# Editing a nanobody against a DUF4226 domain-containing protein

The surface this nanobody covers is mostly helical, with acidic and hydrophobic side chains lying close together and a loop at one edge. It belongs to a DUF4226 domain-containing protein from Mycolicibacterium, and the sequence shown may be a single domain. All structures here, and the effect of every edit, come from prediction rather than measurement.

Target: MAGQSSEPSGSIPEHEDRLVARNAKISAADRELEDIITGAYENAVNSKARLTRISEEIEQRAAAQESLPDDSPMVGRELHQFLLAKQQEIAKIVTDAAADAAARRDRLRQLSFDDSTSPQA

Starting nanobody: QVQLVESGGGSVQAGGSLRLSCAASGSFSIILGMGWYRQAPGKQRELVAAIALLGETKYADFVKGRFTISRDNAKNTVYLQMNSLKPEDTAVYYCKAIVPNPGGRRGTIAYWGQGTQVTVSS

Predicted structure:
């Protein structure tokens, strides 16, 4: 696993205990890294699914608008209101995705693979 | 169904450099992350460096700026440039790739390469 801590300490039992503790810490850090990567992927998939649904709704509305028999002002206002709502939904999805990415980047930055770290309890 | 093939290992004197490569092939939609791990005799496998799909990197603290991970998305290949090598860096280096579970299921699965030996003599 990670670069071994070359402890010069004496007894075999003491050395073994440090190796077990170090290996457990290394394993936990690797699992956290995988969790960060997996969560980022799942959030991206969710955001993409939400954006895809919005795209489908816009396409369906465009198709329905094309089959309407006129260009009345009421139909135009309803289309405008629909598109504005979709723009707001898209902005929220993008903002939420950016916030999640920033949070996961912070988790990655704080992640440590060295047992010399002394975190507060 | 993902195969990872490492190359670039070998013997070098302390202070020298090596560049490892790991090419991914097989059946996958996307590689979410790739990384390098190492295992010295009698030790557990440990992270050396990882790089995520969008380029975020993480290094083990023992690297101390000596190694650089990078990737070529077009070739599905990750590289590890290792400079200022020390005898303590002697180990088998393994490539790891994280891909989505197949069939649209949640989660990911990890694949490992067979490893490439790096030996640093004093």
């Amino acid at each position: 696993m990670a670069g071994q801590s070359s402890e010069p300490s004496g007894s075999i039992p003491e050395h073994e205990d440090r190796l077990v503790a170090r290996n457990a810490k290394i394993s936990a850090a690797d699992r956290e890294l995988e969790d960060i990567i997996t969560g980022a992927y799942e959030n991206a998939v969710n955001s993409k699914a939400r954006l895809t649904r919005i795209s489908e709704e816009i396409e369906q509305r465009a198709a329905a608008q094309e089959s309407l028999p006129d260009d009345s002002p009421m139909v135009g206002r309803e289309l405008h209101q629909f598109l504005l709502a979709k723009q707001q939904e898209i902005a929220k999805i993008v903002t939420d995705a950016a916030a999640d990415a920033a949070a996961r980047r912070d988790r990655l930055r704080q992640l440590s693979f060295d047992d010399s770290t002394s975190p507060q309890a | 169904q993902v195969q990872l093939v490492e190359s670039g290992g070998g013997s070098v004197q302390a202070g020298g450099s090596l560049r490892l490569s790991c090419a991914a092939s097989g059946s996958f939609s996307i590689i979410l992350g790739m990384g390098w791990y190492r295992q010295a005799p009698g030790k557990q496998r440990e992270l050396v460096a990882a790089i995520a799909l969008l380029g975020e990197t993480k290094y083990a603290d023992f690297v101390k700026g000596r190694f650089t991970i990078s990737r070529d998305n077009a070739k599905n290949t990750v590289y590890l440039q290792m400079n200022s090598l020390k005898p303590e860096d002697t180990a088998v280096y393994y490539c790891k790739a994280i891909v989505p579970n197949p069939g649209g299921r949640r989660g990911t699965i990890a694949y490992w390469g067979q490893g490439t030996q790096v030996t640093v003599s004093s």

Numbering is sequential along each chain rather than following an antibody scheme. Edits are always to the binder, and the running best begins as the starting nanobody.

## Trial 1: I98Q/G107I

Q: In CDR3, I98 packs against target E34 and I37, and the backbone of G107 hydrogen-bonds to target E42. Is I98Q/G107I predicted to favour binding?

A: No, it is predicted to be highly unfavourable, and no reliable pose emerges. Glutamine may weaken the hydrophobic packing, or isoleucine may crowd a backbone that needs to approach the target closely.

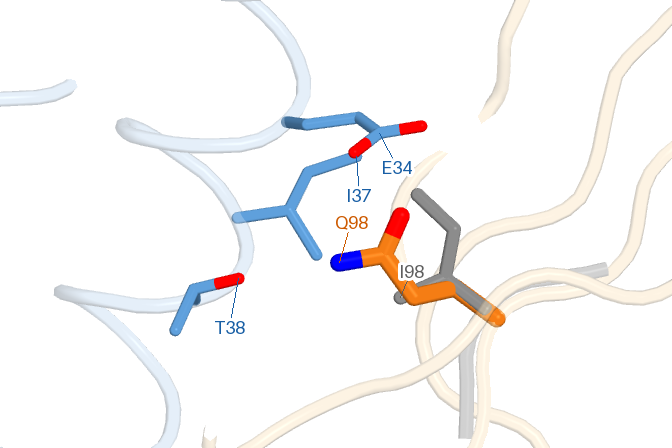
I98Q overlaid on the earlier pose near target E34, I37 and T38, with the old side chain gray, the new one orange and target residues blue. Here and below, any dashes link polar atoms that lie close in one sampled model; the text goes by what most predictions agree on, which may be fewer bonds.

## Trial 2: L32M/P100E/G107P

Q: L32 in CDR1 and P100 in CDR3 both rest on target Y41, while G107 bonds to target E42. Would dropping L32M/P100E/G107P mean missing a better binder?

A: No, predicted binding declines, and the binder's placement becomes uncertain. Proline has no backbone NH to donate, and glutamate brings negative charge toward an acidic helix, but neither can be singled out.

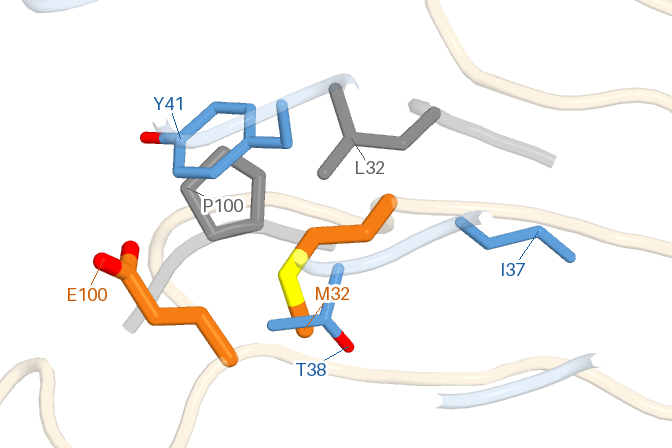
L32M and P100E with target I37, T38 and Y41.

## Trial 3: K58E/I98D

Q: K58 in CDR2 packs against target L108, L111 and F113 and hydrogen-bonds to the backbone of the first two. I98 touches target E34 and I37. Will K58E/I98D strengthen engagement?

A: No, predicted engagement is far weaker, with no dependable pose. Glutamate cannot donate lysine's hydrogen bonds, and aspartate would probably repel target E34.

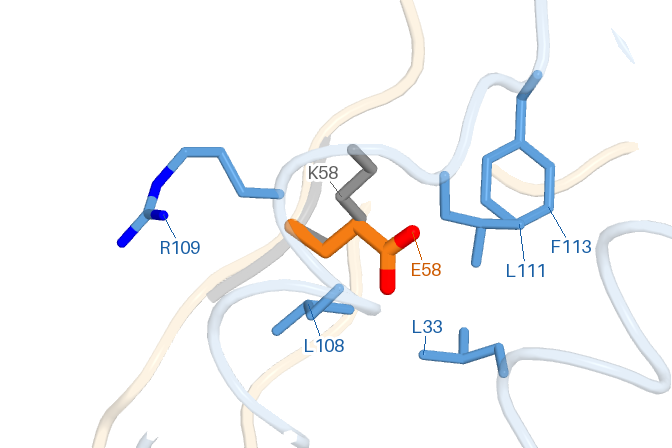
K58E overlaid on the earlier pose among target L33, L108, R109, L111 and F113.

## Trial 4: G103S

Q: G103 in CDR3 has no consistent contact with the target. Is G103S a favourable edit?

A: It is predicted to be neutral and is not kept. The pose shifts, but serine also makes no steady contact, which probably explains the indifference.

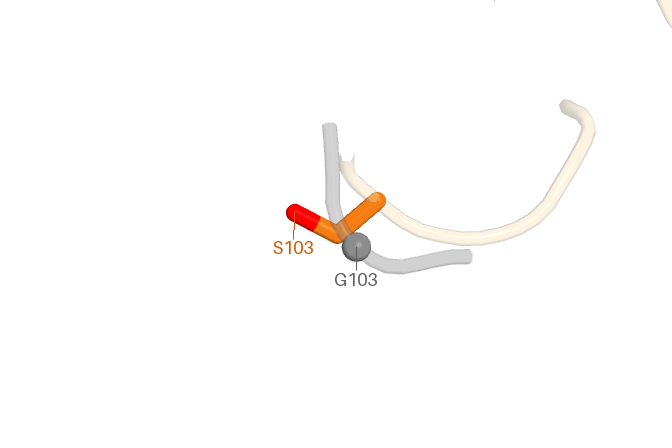
G103S, with no target residue near enough to draw.

## Trial 5: R106H/G107N

Q: In CDR3, R106 forms a salt bridge with target E42, which also bonds to the backbone of G107. Would skipping R106H/G107N pass over a better binder?

A: No, predicted binding falls sharply, and the model finds no convincing pose. Histidine is shorter and mostly uncharged, while asparagine restricts the backbone more than glycine, so both links to target E42 may suffer.

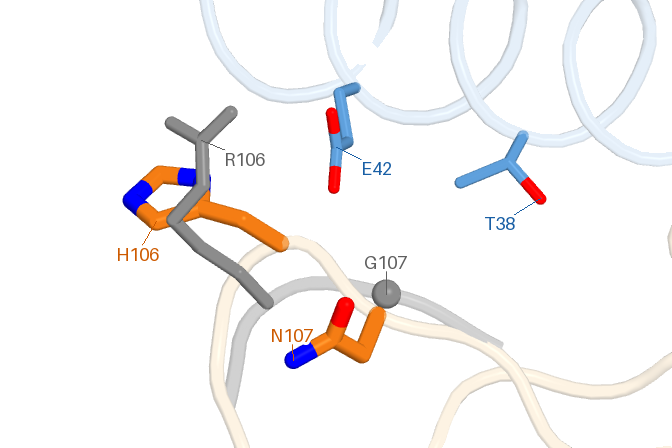
R106H and G107N overlaid on the earlier pose beside target T38 and E42.

## Trial 6: A52G

Q: A52 in CDR2 makes no lasting contact with the target. Will A52G tighten the interaction?

A: No, predicted binding is about as strong, and the running best is unchanged. Glycine makes no steady contact either. As the pose shifts, binder L32 gains target I37 and binder L47 loses target L33, a trade that may roughly cancel.

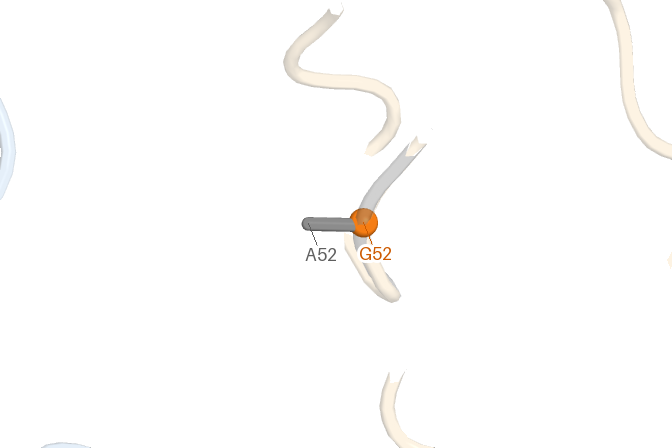
A52G, with the old binder overlaid on the new pose and no target residue near enough to draw.

## Trial 7: A50T/K58M

Q: A50 in CDR2 grazes target L33, and K58 packs against and bonds to the target around L108 and L111. Does A50T/K58M favour binding?

A: No, the prediction is unfavourable and the pose unreliable. Methionine resembles lysine's hydrocarbon stem but lacks its hydrogen-bonding tip. The branched threonine could also crowd target L33.

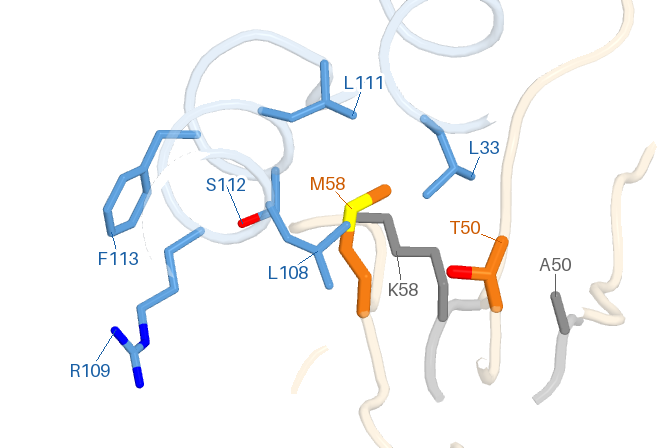
A50T and K58M near target L33, L108, R109, L111 and F113.

## Trial 8: L32F/E56K

Q: L32 leans on target Y41, and E56 in CDR2 brushes target R105 and L108. Would leaving out L32F/E56K cost us a better binder?

A: No, binding is expected to be much poorer, and the binder cannot be placed with confidence. Phenylalanine may be too bulky, or lysine may be repelled by target R105.

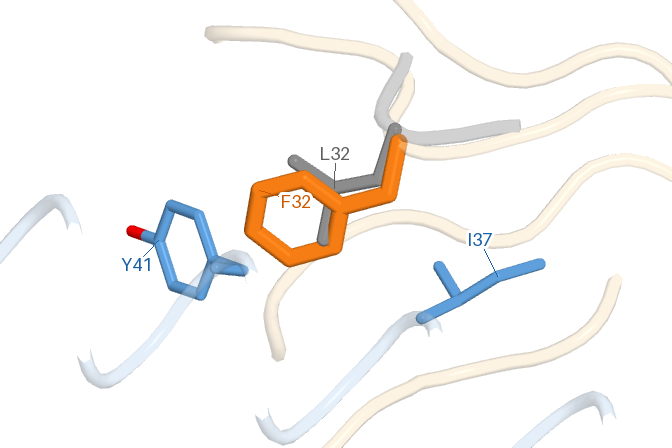
L32F overlaid on the earlier pose next to target I37 and Y41.

## Trial 9: I30S/L32V/A52G

Q: I30 in CDR1 and A52 have no steady target contacts, while L32 packs against target Y41. Will I30S/L32V/A52G let the binder engage more strongly?

A: Yes, predicted engagement is stronger, and this becomes the running best. In a shifted pose, V32 packs against target I37 and Y41, S30 grazes Y41, and G52 grazes I37. Binder L53 also reaches target Y41.

CDR3 gives up I98's packing on target I37, R106's salt bridge to target E42 and T108's hydrogen bond to target T38. Smaller side chains may let CDR1 and CDR2 settle against the helix well enough to outweigh this. A52G was neutral alone, but the credit here cannot be divided.

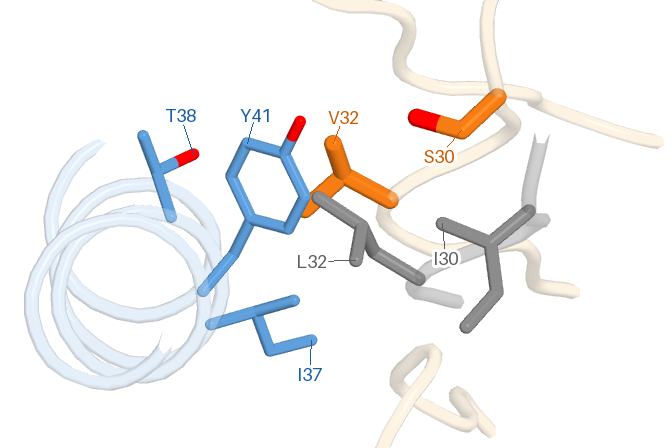
I30S and L32V with target I37, T38 and Y41.

## Trial 10: I98L/R106K

Q: I98 now packs against target E34, and R106 only skims target E42. Is I98L/R106K favourable for binding?

A: Yes, it is predicted to be favourable, and both edits join the running best. L98 keeps the contact with target E34, and K106 packs against target E42. Binder K96 gains packing on target E34, and binder T108 recovers its hydrogen bond to target T38. The pair preserves hydrophobicity and charge while changing shape, which perhaps seats CDR3 better.

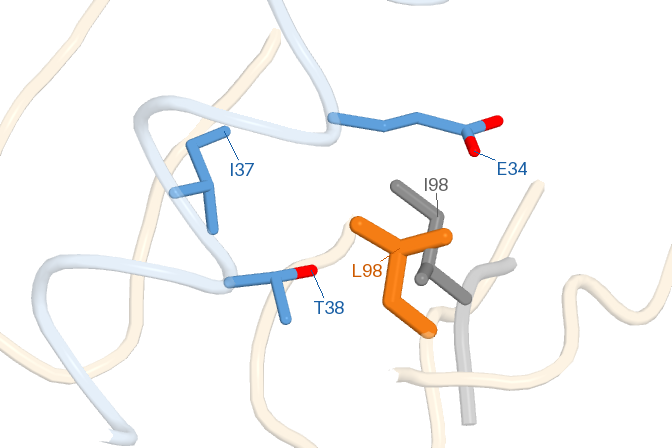
I98L beside target E34, I37 and T38.

## Trial 11: S30L/K96R/P100V

Q: In the running best, S30 hydrogen-bonds to target Y41 and P100 packs against it. K96 in CDR3 forms salt bridges with target D30 and E34. Would discarding S30L/K96R/P100V forfeit a better binder?

A: No, modelled binding drops steeply. R96 keeps both salt bridges, and L30 and V100 pack against target Y41, but leucine cannot make serine's hydrogen bond. The pose shifts, separating binder V32 from target I37 and breaking binder K58's bond to the target R109 backbone. These losses probably matter, though no single edit can be blamed.

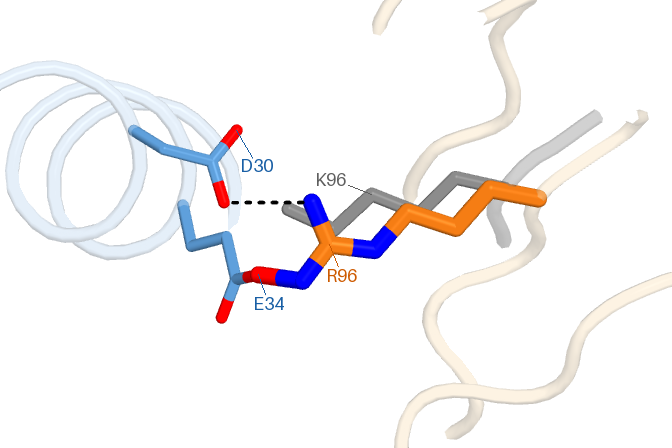
K96R with target D30 and E34.

## Trial 12: V32L

Q: V32 sits against target I37 and Y41. Will V32L give a firmer hold?

A: No, the predicted hold is weaker. Leucine touches target T38 and Y41, leaving target I37, which binder L98 picks up. Binder K58 loses target L33 and its bond to the target R109 backbone, and binder K96 loses packing on target E34. The longer side chain seems to disturb the fit well beyond its own position.

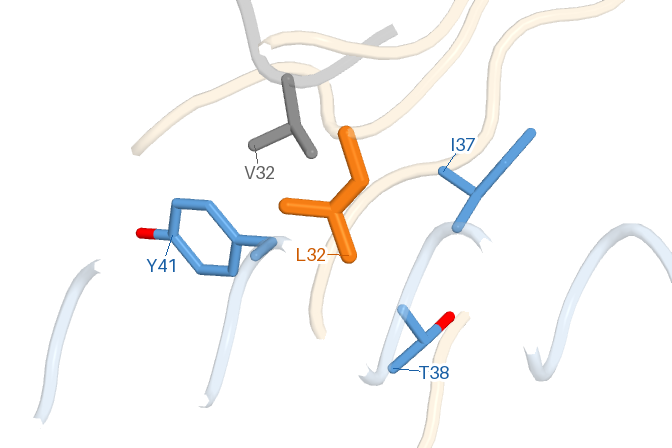
V32L among target I37, T38 and Y41.

## Trial 13: V32L/K106R

Q: V32 contacts target I37 and Y41, and K106 lies against target E42. Is V32L/K106R a favourable pairing?

A: No, it is predicted to be strongly unfavourable. L32 keeps only target Y41, binder L98 gains target I37, and binder K58 again loses its bond to target R109. R106 forms a salt bridge with target E42, yet the decline is larger than with V32L alone. Arginine therefore appears to add a cost here, one the contacts do not explain.

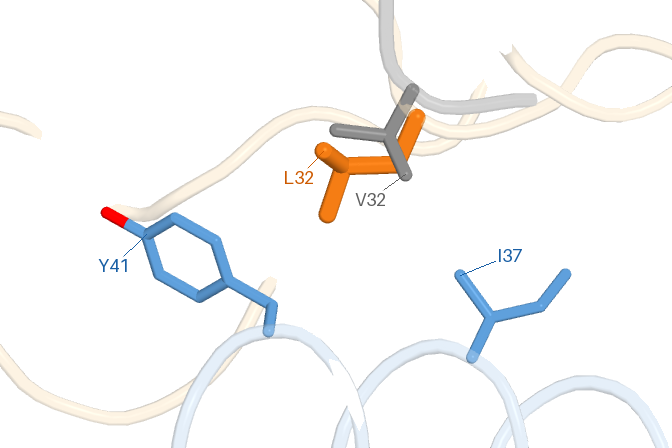
V32L near target I37 and Y41, with the old binder overlaid on the new pose.

## Trial 14: V32I/K58F

Q: V32 touches target I37 and Y41. K58 packs against target L33, L108 and L111 and bonds to the backbone of target L108, R109 and L111. Would omitting V32I/K58F mean overlooking a better binder?

A: No, computed binding is far worse. I32 and F58 retain the packing partners, but the aromatic ring makes none of lysine's hydrogen bonds, a likely source of the decline. The pose also moves, parting binder L47, L53 and L54 from target F113, Y41 and A40, respectively.

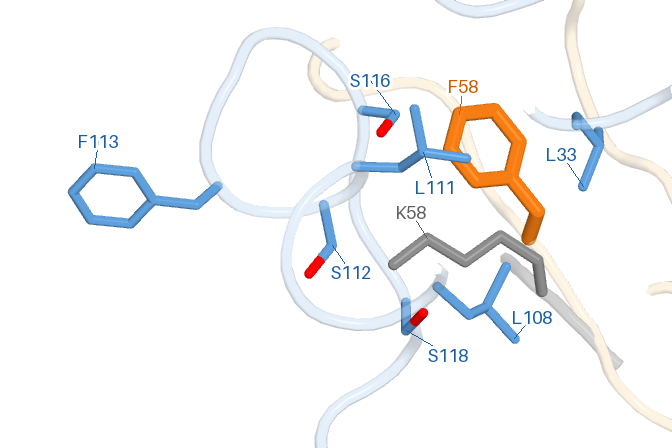
K58F surrounded by target L33, L108, L111 and F113.

## Trial 15: A50K

Q: A50 now packs against target L33. Will A50K strengthen the interaction?

A: No, the predicted interaction is much weaker, with no trustworthy pose. A long, charged side chain probably has neither room nor a suitable partner in this hydrophobic spot.

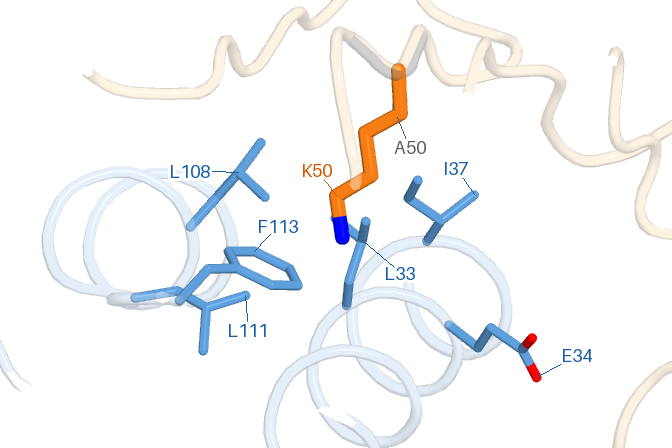
A50K overlaid on the earlier pose near target L33, E34, I37, L108, L111 and F113.

## Trial 16: L53S

Q: L53 in CDR2 packs against target Y41. Does L53S favour binding?

A: Yes, the prediction is favourable, and L53S enters the running best. Serine only brushes target Y41, but the backbone of binder L54 gains a hydrogen bond to target R105, and binder E56 packs against that same arginine. Removing bulk may let CDR2 settle toward target R105, gaining more than it gives up.

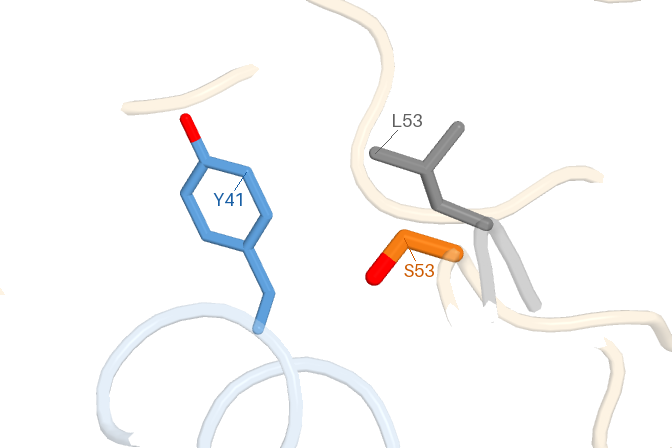
L53S beside target Y41.

## Trial 17: S30A/G33S

Q: In CDR1, S30 hydrogen-bonds to target Y41, and G33 lightly touches target I37. Would setting aside S30A/G33S lose a better binder?

A: No, predicted binding deteriorates greatly, and the pose is left in doubt. Alanine removes the bonding hydroxyl, while serine at 33 adds a polar group close to hydrophobic target I37. Either could be responsible.

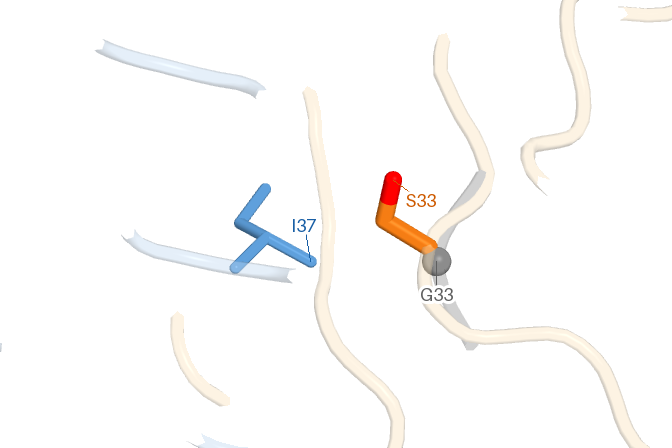
G33S overlaid on the earlier pose next to target I37.

## Trial 18: K58V

Q: K58 packs against target L33, L108, L111 and F113 and bonds to the backbone of target L108, R109 and L111. Will K58V engage the target more strongly?

A: No, predicted engagement weakens. Valine keeps target L33 and F113 but loses the other packing and the backbone bonds. Binder A50 also leaves target L33, and binder E56 stops packing on target R105. This lone edit suggests that the site needs lysine's reach and its amino group, which can donate hydrogen bonds to backbone carbonyls at the end of a helix.

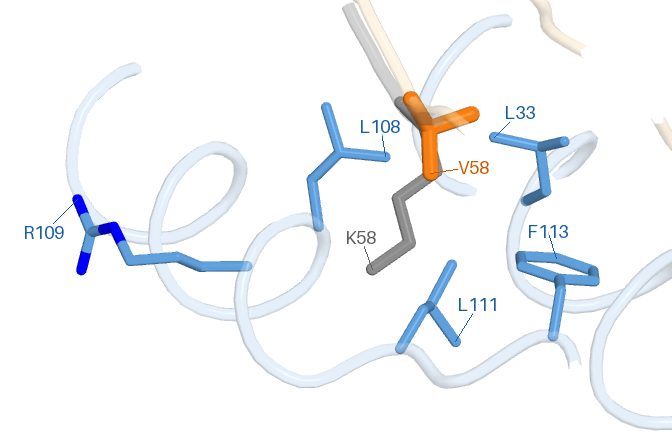
K58V with target L33, L108, R109, L111 and F113.

## What this target wants from a binder

The overall best design comes from trial 16 and carries I30S/L32V/A52G/L53S/I98L/R106K. It is predicted to bind far better than the start, with a confidently modelled interface.

Final nanobody: QVQLVESGGGSVQAGGSLRLSCAASGSFSSIVGMGWYRQAPGKQRELVAAIGSLGETKYADFVKGRFTISRDNAKNTVYLQMNSLKPEDTAVYYCKALVPNPGGRKGTIAYWGQGTQVTVSS

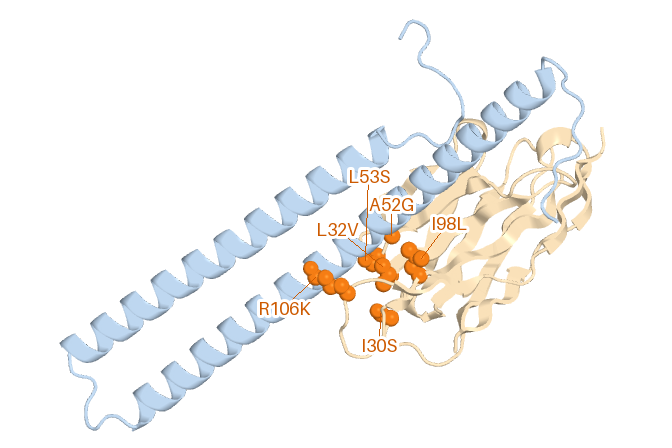
The final complex, with the target pale blue, the binder pale orange and side chains that differ from the start as orange spheres.

The predictions favour lysine at binder 58, packing among target L33, L108, L111 and F113 while bonding to the target backbone. Every variant replacing it fares worse, although only valine is tried alone. Nearby, binder A50 and framework L47 cover target L33, and lysine at 50 is strongly disfavoured.

Around target I37 and Y41, the predictions favour compact binder residues: valine over leucine at 32, serine over leucine at 53, and, on evidence from combined edits, a hydrogen-bonding serine at 30. Binder P100 also packs against target Y41, while binder L54 and E56 meet target R105.

Along the target's acidic stretch, the favoured design pairs binder K96 with target D30 and E34, and framework Y37 with target D30. It keeps hydrophobic leucine at binder 98, a hydrogen bond from binder T108 to target T38, and binder K106 and G107 against target E42. Variants replacing that glycine all decline, though always alongside other edits.

The predictions argue against extra bulk at binder 32 and 50, against polar residues at 98 in the combinations tried, and against giving up the hydrogen bonds at 30 and 58. They also warn against judging an edit by one contact, since a variant can gain a salt bridge and still fare worse overall.